# Nanobody design review: the S4 domain of tyrosine--tRNA ligase

The target was the S4 RNA-binding domain of tyrosine--tRNA ligase from Gluconobacter oxydans.

Target sequence: LPAFRVFQEAGLAASGGEARRLIRGGGGRVNDVVVSDENQTFTLDDLRDGVLKVSYGKKKHILLRPV

Starting nanobody (both chains numbered sequentially): QVQLQESGGGLVQAGGSLTLSCAVSGLTSSISKMGWFRQAPGKEREFVAAINLDLGLAYYTDSVKGRFTISRDNAKNTVFLQMNSLKPEDTAVYYCAARLRDNKGPGITVSGYDYWGQGTQVTVSS

The predicted pose of the binder on its target:
């Protein structure tokens, strides 16, 4: 799943375009690591305790889980 | 065109569990996500959890990590919120919400959802 989709599906961006801009602006993290490549791929191997932690800024944190 | 009915609220002691249910009816084929929000007295309605019905992905606000689980019934238009290890700060009216496929708002905001239930009260006593 590409990074821009991760931020979109975590509800932090309304569209793929917003997600791409969020990532290019340096405001997004996955598992506490800044994401700089909007097309970086995340897989099930990236889950920690069954979730991805998806963050915007210092205070918005969303846990994304496959079901 | 979509109707949502919550159930399962009540009074529970801290550390206890509740399961909320949301029955969905009407034009359900247009729904892409189902979610739960909550509103404590004097506070704004805040995002709790949601599930993407197409992709099988759930997402949660981090304050409920490891305590709340959103799920759905395979054959039925029902969404559940399993709430474990409840705390007094979880006390709120819980609202079920449905997001249509054409909604362009962010999925953790009120504007990202098109239909709302009337709410069910959850009260957690110490």
């Amino acid at each position: 799943l590409p990074a821009f989709r991760v931020f979109q599906e975590a509800g932090l961006a309304a569209s793929g375009g917003e997600a791409r801009r969020l990532i290019r602006g340096g405001g997004g993290r996955v598992n506490d690591v800044v994401v700089s490549d909007e097309n970086q791929t995340f897989t099930l191997d990236d889950l920690r305790d069954g979730v991805l932690k998806v963050s915007y800024g210092k205070k918005k944190h969303i846990l994304l889980r496959p079901v | 065109q979509v109707q949502l009915q919550e159930s399962g609220g009540g009074l529970v002691q801290a550390g206890g569990s509740l399961t909320l249910s949301c029955a969905v009816s009407g034009l359900t084929s247009s729904i892409s996500k189902m979610g739960w929000f909550r509103q404590a007295p004097g506070k704004e309605r805040e995002f709790v959890a949601a599930i993407n019905l197409d992709l099988g992905l759930a997402y949660y606000t981090d304050s409920v990590k490891g305590r709340f689980t959103i799920s759905r019934d395979n054959a039925k238009n029902t969404v559940f919120l399993q709430m474990n290890s409840l705390k007094p700060e979880d006390t709120a009216v819980y609202y079920c919400a449905a997001r249509l496929r054409d909604n362009k708002g962010p999925g953790i905001t009120v504007s990202g959802y098109d239909y709302w239930g009337q709410g069910t009260q959850v009260t957690v006593s110490s």

All structures and outcomes were computed, and none was measured by experiment.

## Round 1: L53W

The L53W variant showed reduced predicted binding. Neither leucine nor tryptophan at this CDR2 position made a steady contact with the target, so the contacts did not explain the loss. The starting design remained the template.

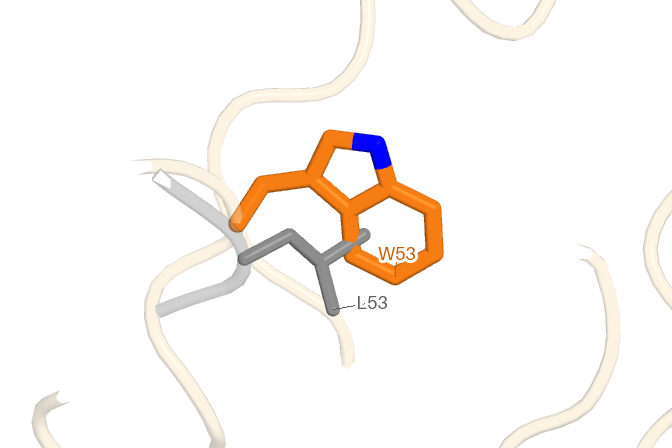
L53W, with no target residue close enough to draw; close-ups show old side chains in gray, new ones in orange and target residues in blue. Throughout, dashed lines are the polar contacts of just the one model drawn; the text counts only contacts that most of the models share.

## Round 2: L55K/G107F/I108D

With L55K/G107F/I108D, the modelled complex was less stable. Lys55 in CDR2 formed a salt bridge with target Glu9, and Asp108 in CDR3 formed another with target Lys60. However, binder positions 107 and 108 both lost their backbone hydrogen bonds to target Gly11, while the binder's Lys33 and Asn52 lost their polar contacts with Glu9. The new charge pairs apparently could not make up for this, and the template stayed.

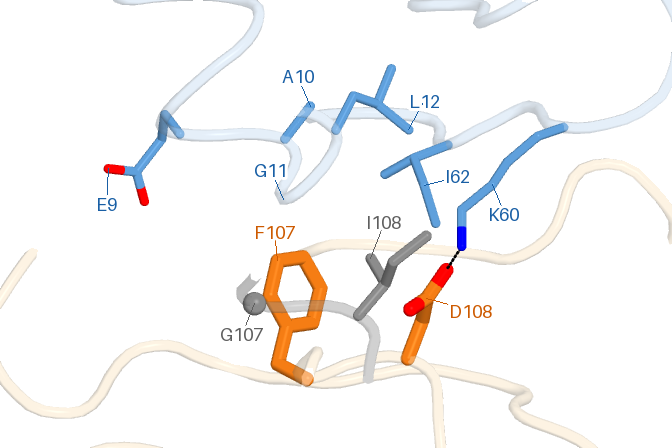
I108D and G107F with target Glu9, Ala10, Gly11, Leu12, Lys60 and Ile62.

## Round 3: L55I/G105L/I108V

The computed verdict on L55I/G105L/I108V was inconsequential. Ile55 lay against target Glu9 as leucine had, and Leu105 in CDR3 only grazed target Ala14. Val108 preserved both the backbone bond to target Gly11 and the packing against Gly11 and Ile62. With the interface so little altered, the template was retained.

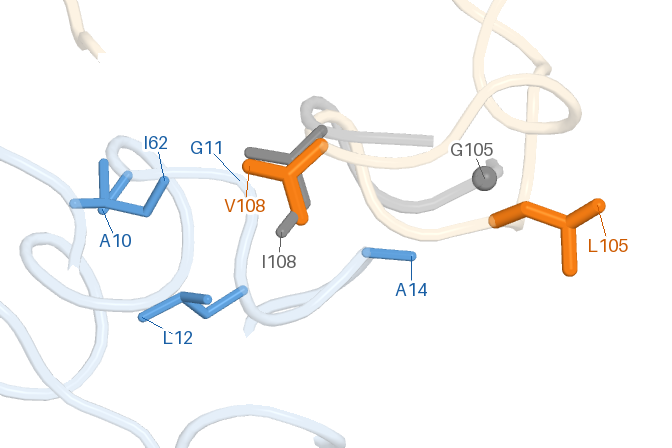
I108V and G105L with target Ala10, Gly11, Leu12, Ala14 and Ile62.

## Round 4: L55F/G56P/L57Y

Predicted affinity for the L55F/G56P/L57Y variant went up, and it became the template. In CDR2, Phe55 still rested on target Glu9, while Pro56 kept the backbone bond to target Val67 and added packing against it. Where Leu57 had touched target Glu9 and Pro66, Tyr57 covered Leu1, Leu64 and Pro66. The broader nonpolar contact probably outweighed the loss of the salt bridge from binder Lys33 to Glu9, although this round could not divide the credit.

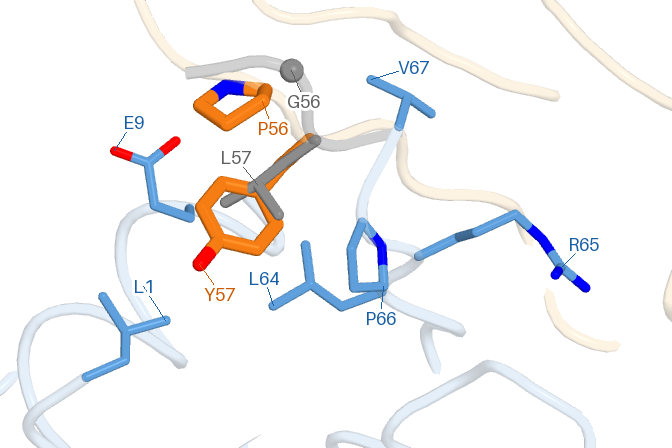
L57Y and G56P with target Leu1, Glu9, Leu64, Arg65, Pro66 and Val67.

## Round 5: G105A

G105A was expected to strengthen the complex and was carried forward. Like glycine, Ala105 only brushed target Ala14, so no new contact accounted for the gain. Replacing glycine may have reduced the flexibility of CDR3.

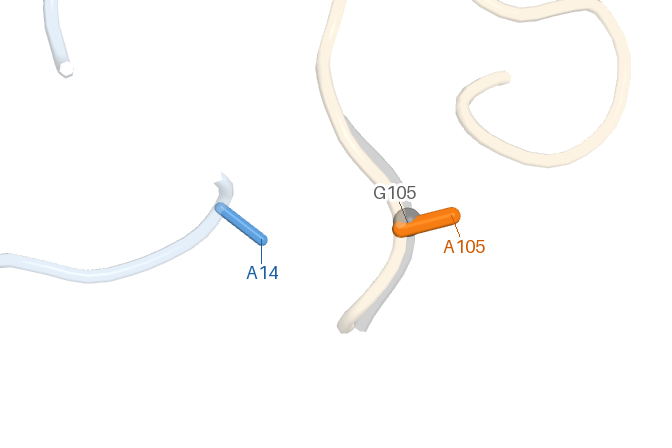
G105A with target Ala14.

## Round 6: Y57T/P106R/I108F

The Y57T/P106R/I108F variant showed greatly reduced predicted binding and could not be placed reliably on the target. In the template, Tyr57 covered target Leu1, Glu9, Leu64 and Pro66, Pro106 skimmed the target loop around Ala13, and Ile108 sat against target Gly11 and Ile62. Lost aromatic surface in CDR2 or crowding in CDR3 could each have contributed. The template was kept.

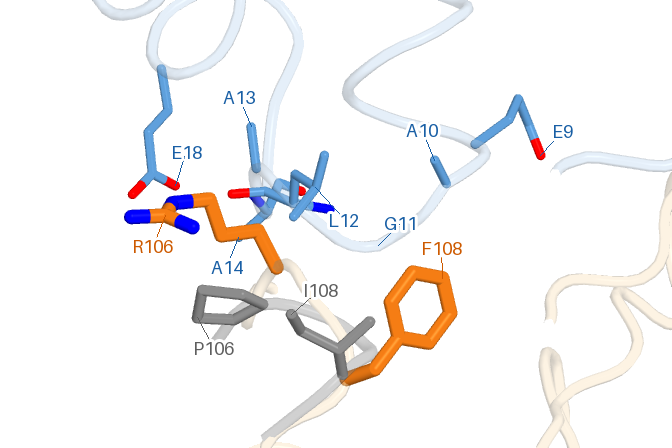
P106R and I108F, laid onto the template's pose, with target Glu9 through Ala14 and Glu18.

## Round 7: P56G

Reverting to glycine with P56G made the modelled complex less stable. The backbone bond to target Val67 survived, but the packing against it vanished, as did contacts from binder Tyr60 to target Arg65 and binder Asp62 to target Leu63. This isolated a benefit of Pro56, which stayed. Its ring probably both covered Val67 and steadied CDR2.

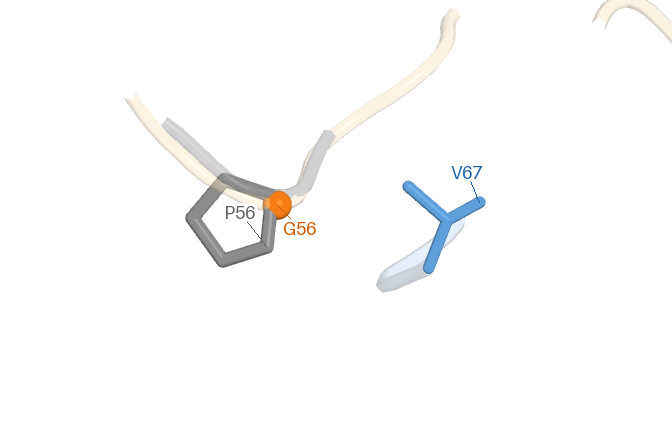
P56G with target Val67.

## Round 8: G107N

G107N was judged strongly detrimental in the prediction. Asn107 pressed against target Gly11 but lost glycine's backbone bond to it. Binder Tyr59 gained hydrogen bonds to target Glu9 while losing contact with Gly11 and Ile62. Phenylalanine at 107 had also lacked the backbone bond in round 2, suggesting that this close approach left little room for a side chain. Gly107 was retained.

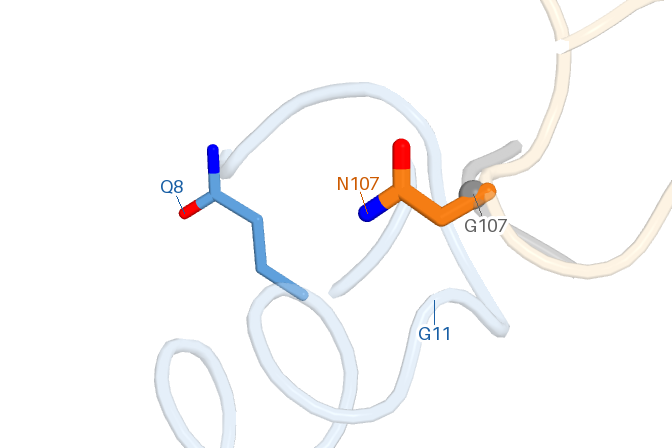
G107N with target Gln8 and Gly11.

## Round 9: A105L

Predicted affinity for the A105L variant stayed about the same. Leucine, like alanine, made only glancing contact with target Ala14, so the extra bulk seemed to have nothing to fill. The template kept Ala105.

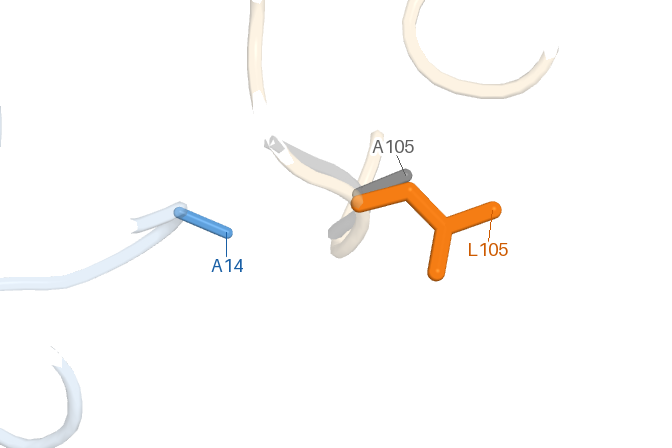
A105L with target Ala14.

## Round 10: P106F

P106F was expected to weaken the complex and was not adopted. Proline had lightly touched target Gly11 through Ala14 and Glu18, whereas Phe106 packed against target Leu12, Ala13, Glu18 and Tyr56. The added contact did not explain the decline. The large ring may have strained CDR3 or shielded the charge of Glu18 from water.

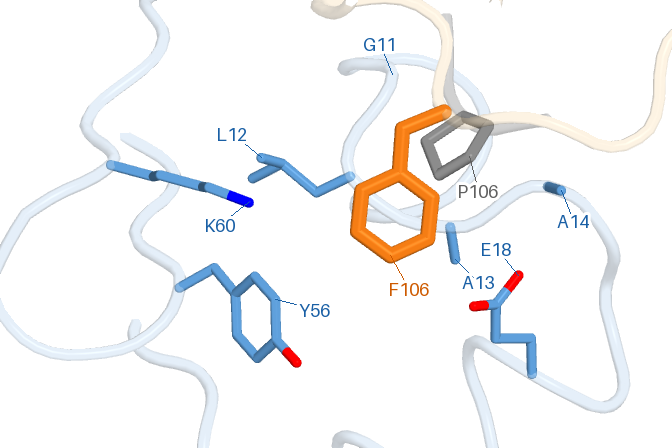
P106F with target Gly11 through Ala14, Glu18, Tyr56 and Lys60.

## Round 11: Y59D

The Y59D variant showed sharply reduced predicted binding. Tyr59 in CDR2 had spanned target Ala10, Gly11, Ile62 and Leu64. Aspartate no longer reached Gly11 and put a charge against the other, nonpolar residues, both likely costs. A new hydrogen bond from binder Lys33 to the backbone of target Glu9 did not compensate, and Tyr59 stayed.

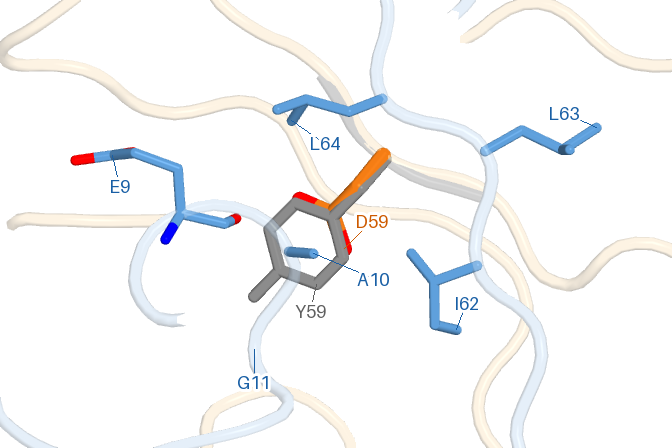
Y59D with target Glu9, Ala10, Gly11, Ile62, Leu63 and Leu64.

## Round 12: P106I

With P106I, the modelled complex was about as stable as before, and the template was unchanged. Ile106 packed against target Leu12 and Ala13 without the contacts that phenylalanine had made with target Glu18 and Tyr56. This suggested that the site tolerated a medium-sized nonpolar group without rewarding it.

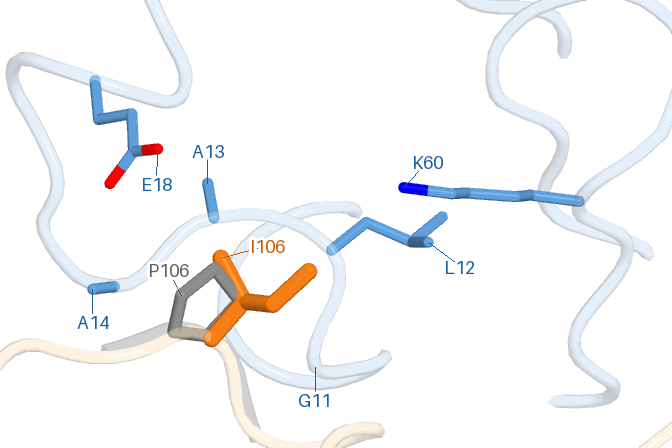
P106I with target Gly11 through Ala14, Glu18 and Lys60.

## Round 13: Y57G/Y59I/I108V

The computed verdict on Y57G/Y59I/I108V was strongly detrimental, so the template stood. Gly57 gave up all of tyrosine's packing for a backbone bond to target Pro66, Ile59 fell short of target Gly11, and binder Pro56 lost its hold on target Val67. Val108 again preserved isoleucine's contacts, which pointed to the two missing tyrosines as the likelier cause.

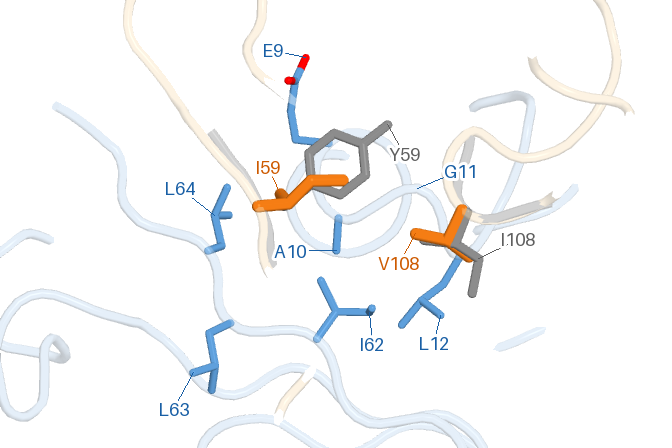
Y59I and I108V with target Glu9 through Leu12 and Ile62 through Leu64.

## Round 14: K33L/P56V/I108L

Predicted affinity for the K33L/P56V/I108L variant fell steeply, and no dependable binding position emerged. The substitutions replaced a CDR1 lysine lying near target Gln8, Glu9 and Gly11, the proline on target Val67, and the isoleucine on target Gly11 and Ile62. Their effects could not be separated, and none was kept.

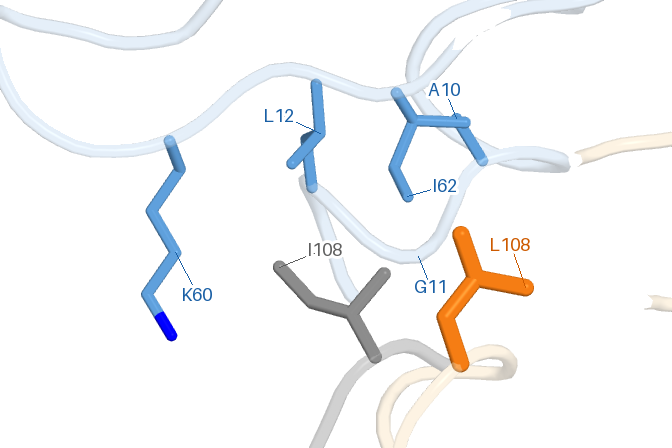
I108L with target Ala10, Gly11, Leu12, Lys60 and Ile62.

## Round 15: P56F/A58I/Y59V

P56F/A58I/Y59V was expected to weaken the complex greatly, leaving the template in place. Phe56 and Ile58 kept their backbone bonds to target Val67 and Arg65, respectively, and both packed against Val67. Val59, however, missed target Gly11, and the binder's framework lost side-chain contacts with target Arg65 and Leu63. The result was consistent with a need for the aromatic ring at 59, though all three changes could have mattered.

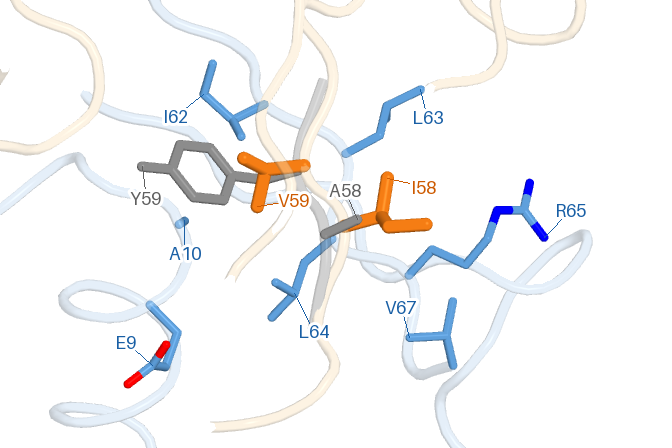
Y59V and A58I with target Glu9, Ala10, Ile62 through Arg65 and Val67.

## Round 16: Y57K

The Y57K variant showed far weaker predicted binding, with no trustworthy placement on the target. This single substitution established the importance of Tyr57, which was retained. Although target Glu9 was nearby, a flexible, charged lysine was probably a poor replacement for a flat ring over target Leu1, Leu64 and Pro66.

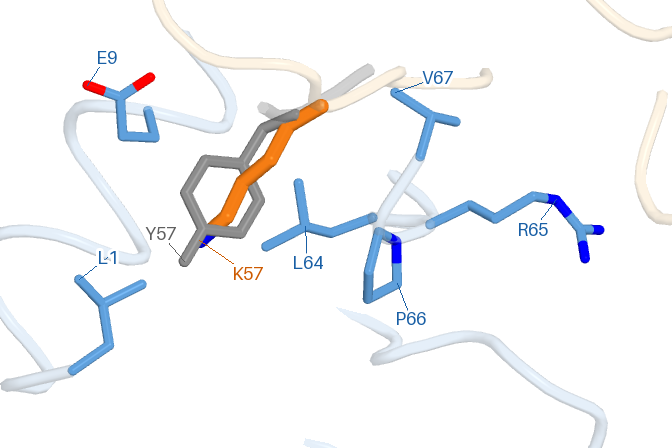
Y57K with target Leu1, Glu9 and Leu64 through Val67.

## Round 17: F55E/Y59E/R99W

With F55E/Y59E/R99W, the modelled complex was much less stable, and the variant was set aside. Phe55 had only grazed target Arg5 and Glu9, and Glu55 brought a like charge near Glu9. Glu59 lost target Gly11 and Leu64, while Trp99 in CDR3 lacked even arginine's faint contact with target Ala14. Given round 11, the acid at 59 was a likely contributor.

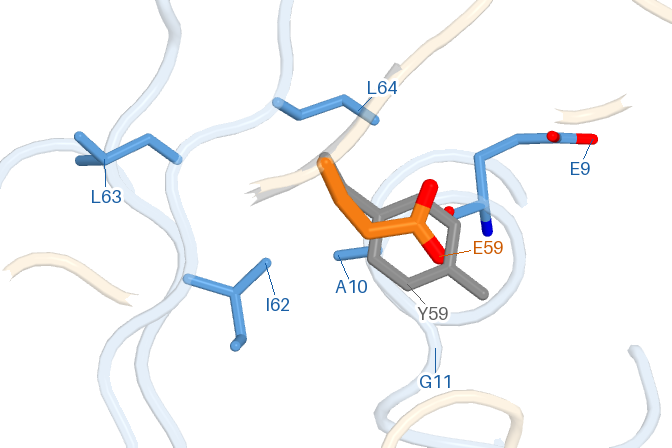
Y59E with target Glu9, Ala10, Gly11, Ile62, Leu63 and Leu64.

## The final design

The best design was the template from round 5, carrying L55F/G56P/L57Y/G105A. It was predicted to bind far better than the starting nanobody, with a confidently modelled interface.

Final sequence: QVQLQESGGGLVQAGGSLTLSCAVSGLTSSISKMGWFRQAPGKEREFVAAINLDFPYAYYTDSVKGRFTISRDNAKNTVFLQMNSLKPEDTAVYYCAARLRDNKAPGITVSGYDYWGQGTQVTVSS

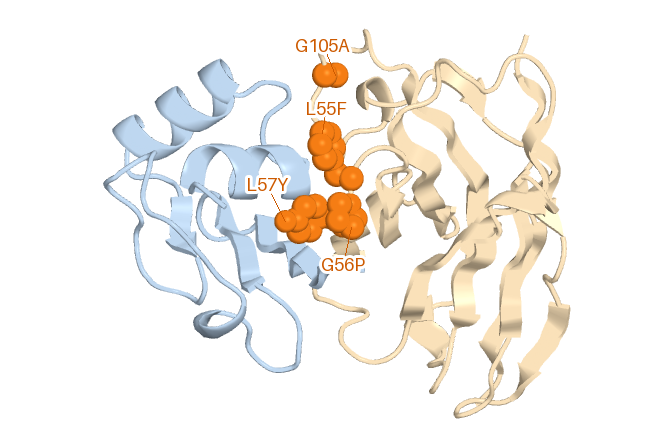
The final complex, with the target in pale blue, the binder in pale orange and side chains that differ from the start as orange spheres.

## What the predictions favored

The modelled interface rested on backbone pairing. Binder Pro56, Ala58, Tyr60 and Asp62 hydrogen-bonded to target Val67, Arg65, Leu63 and His61, respectively, while binder Gly107 and Ile108 bonded to target Gly11. Binder Asn52 added a hydrogen bond to target Glu9, and framework Phe47 and Lys65 packed against target Ile62 and Leu63.

On the binder, the predictions favored proline at 56 and tyrosines at 57 and 59 to cover the target's nonpolar surface. They also favored glycine at 107 and a branched nonpolar residue at 108, either isoleucine or possibly valine. Alanine did better than glycine at 105, with leucine about equal to alanine, and proline or isoleucine served at 106. The contribution of Phe55 was never isolated.

The predictions argued against smaller or charged replacements for either tyrosine, a side chain at 107 and an aromatic ring at 106. Extra salt bridges or packing brought no predicted gain in variants that gave up the backbone bonds to target Gly11 or the aromatic cover in CDR2.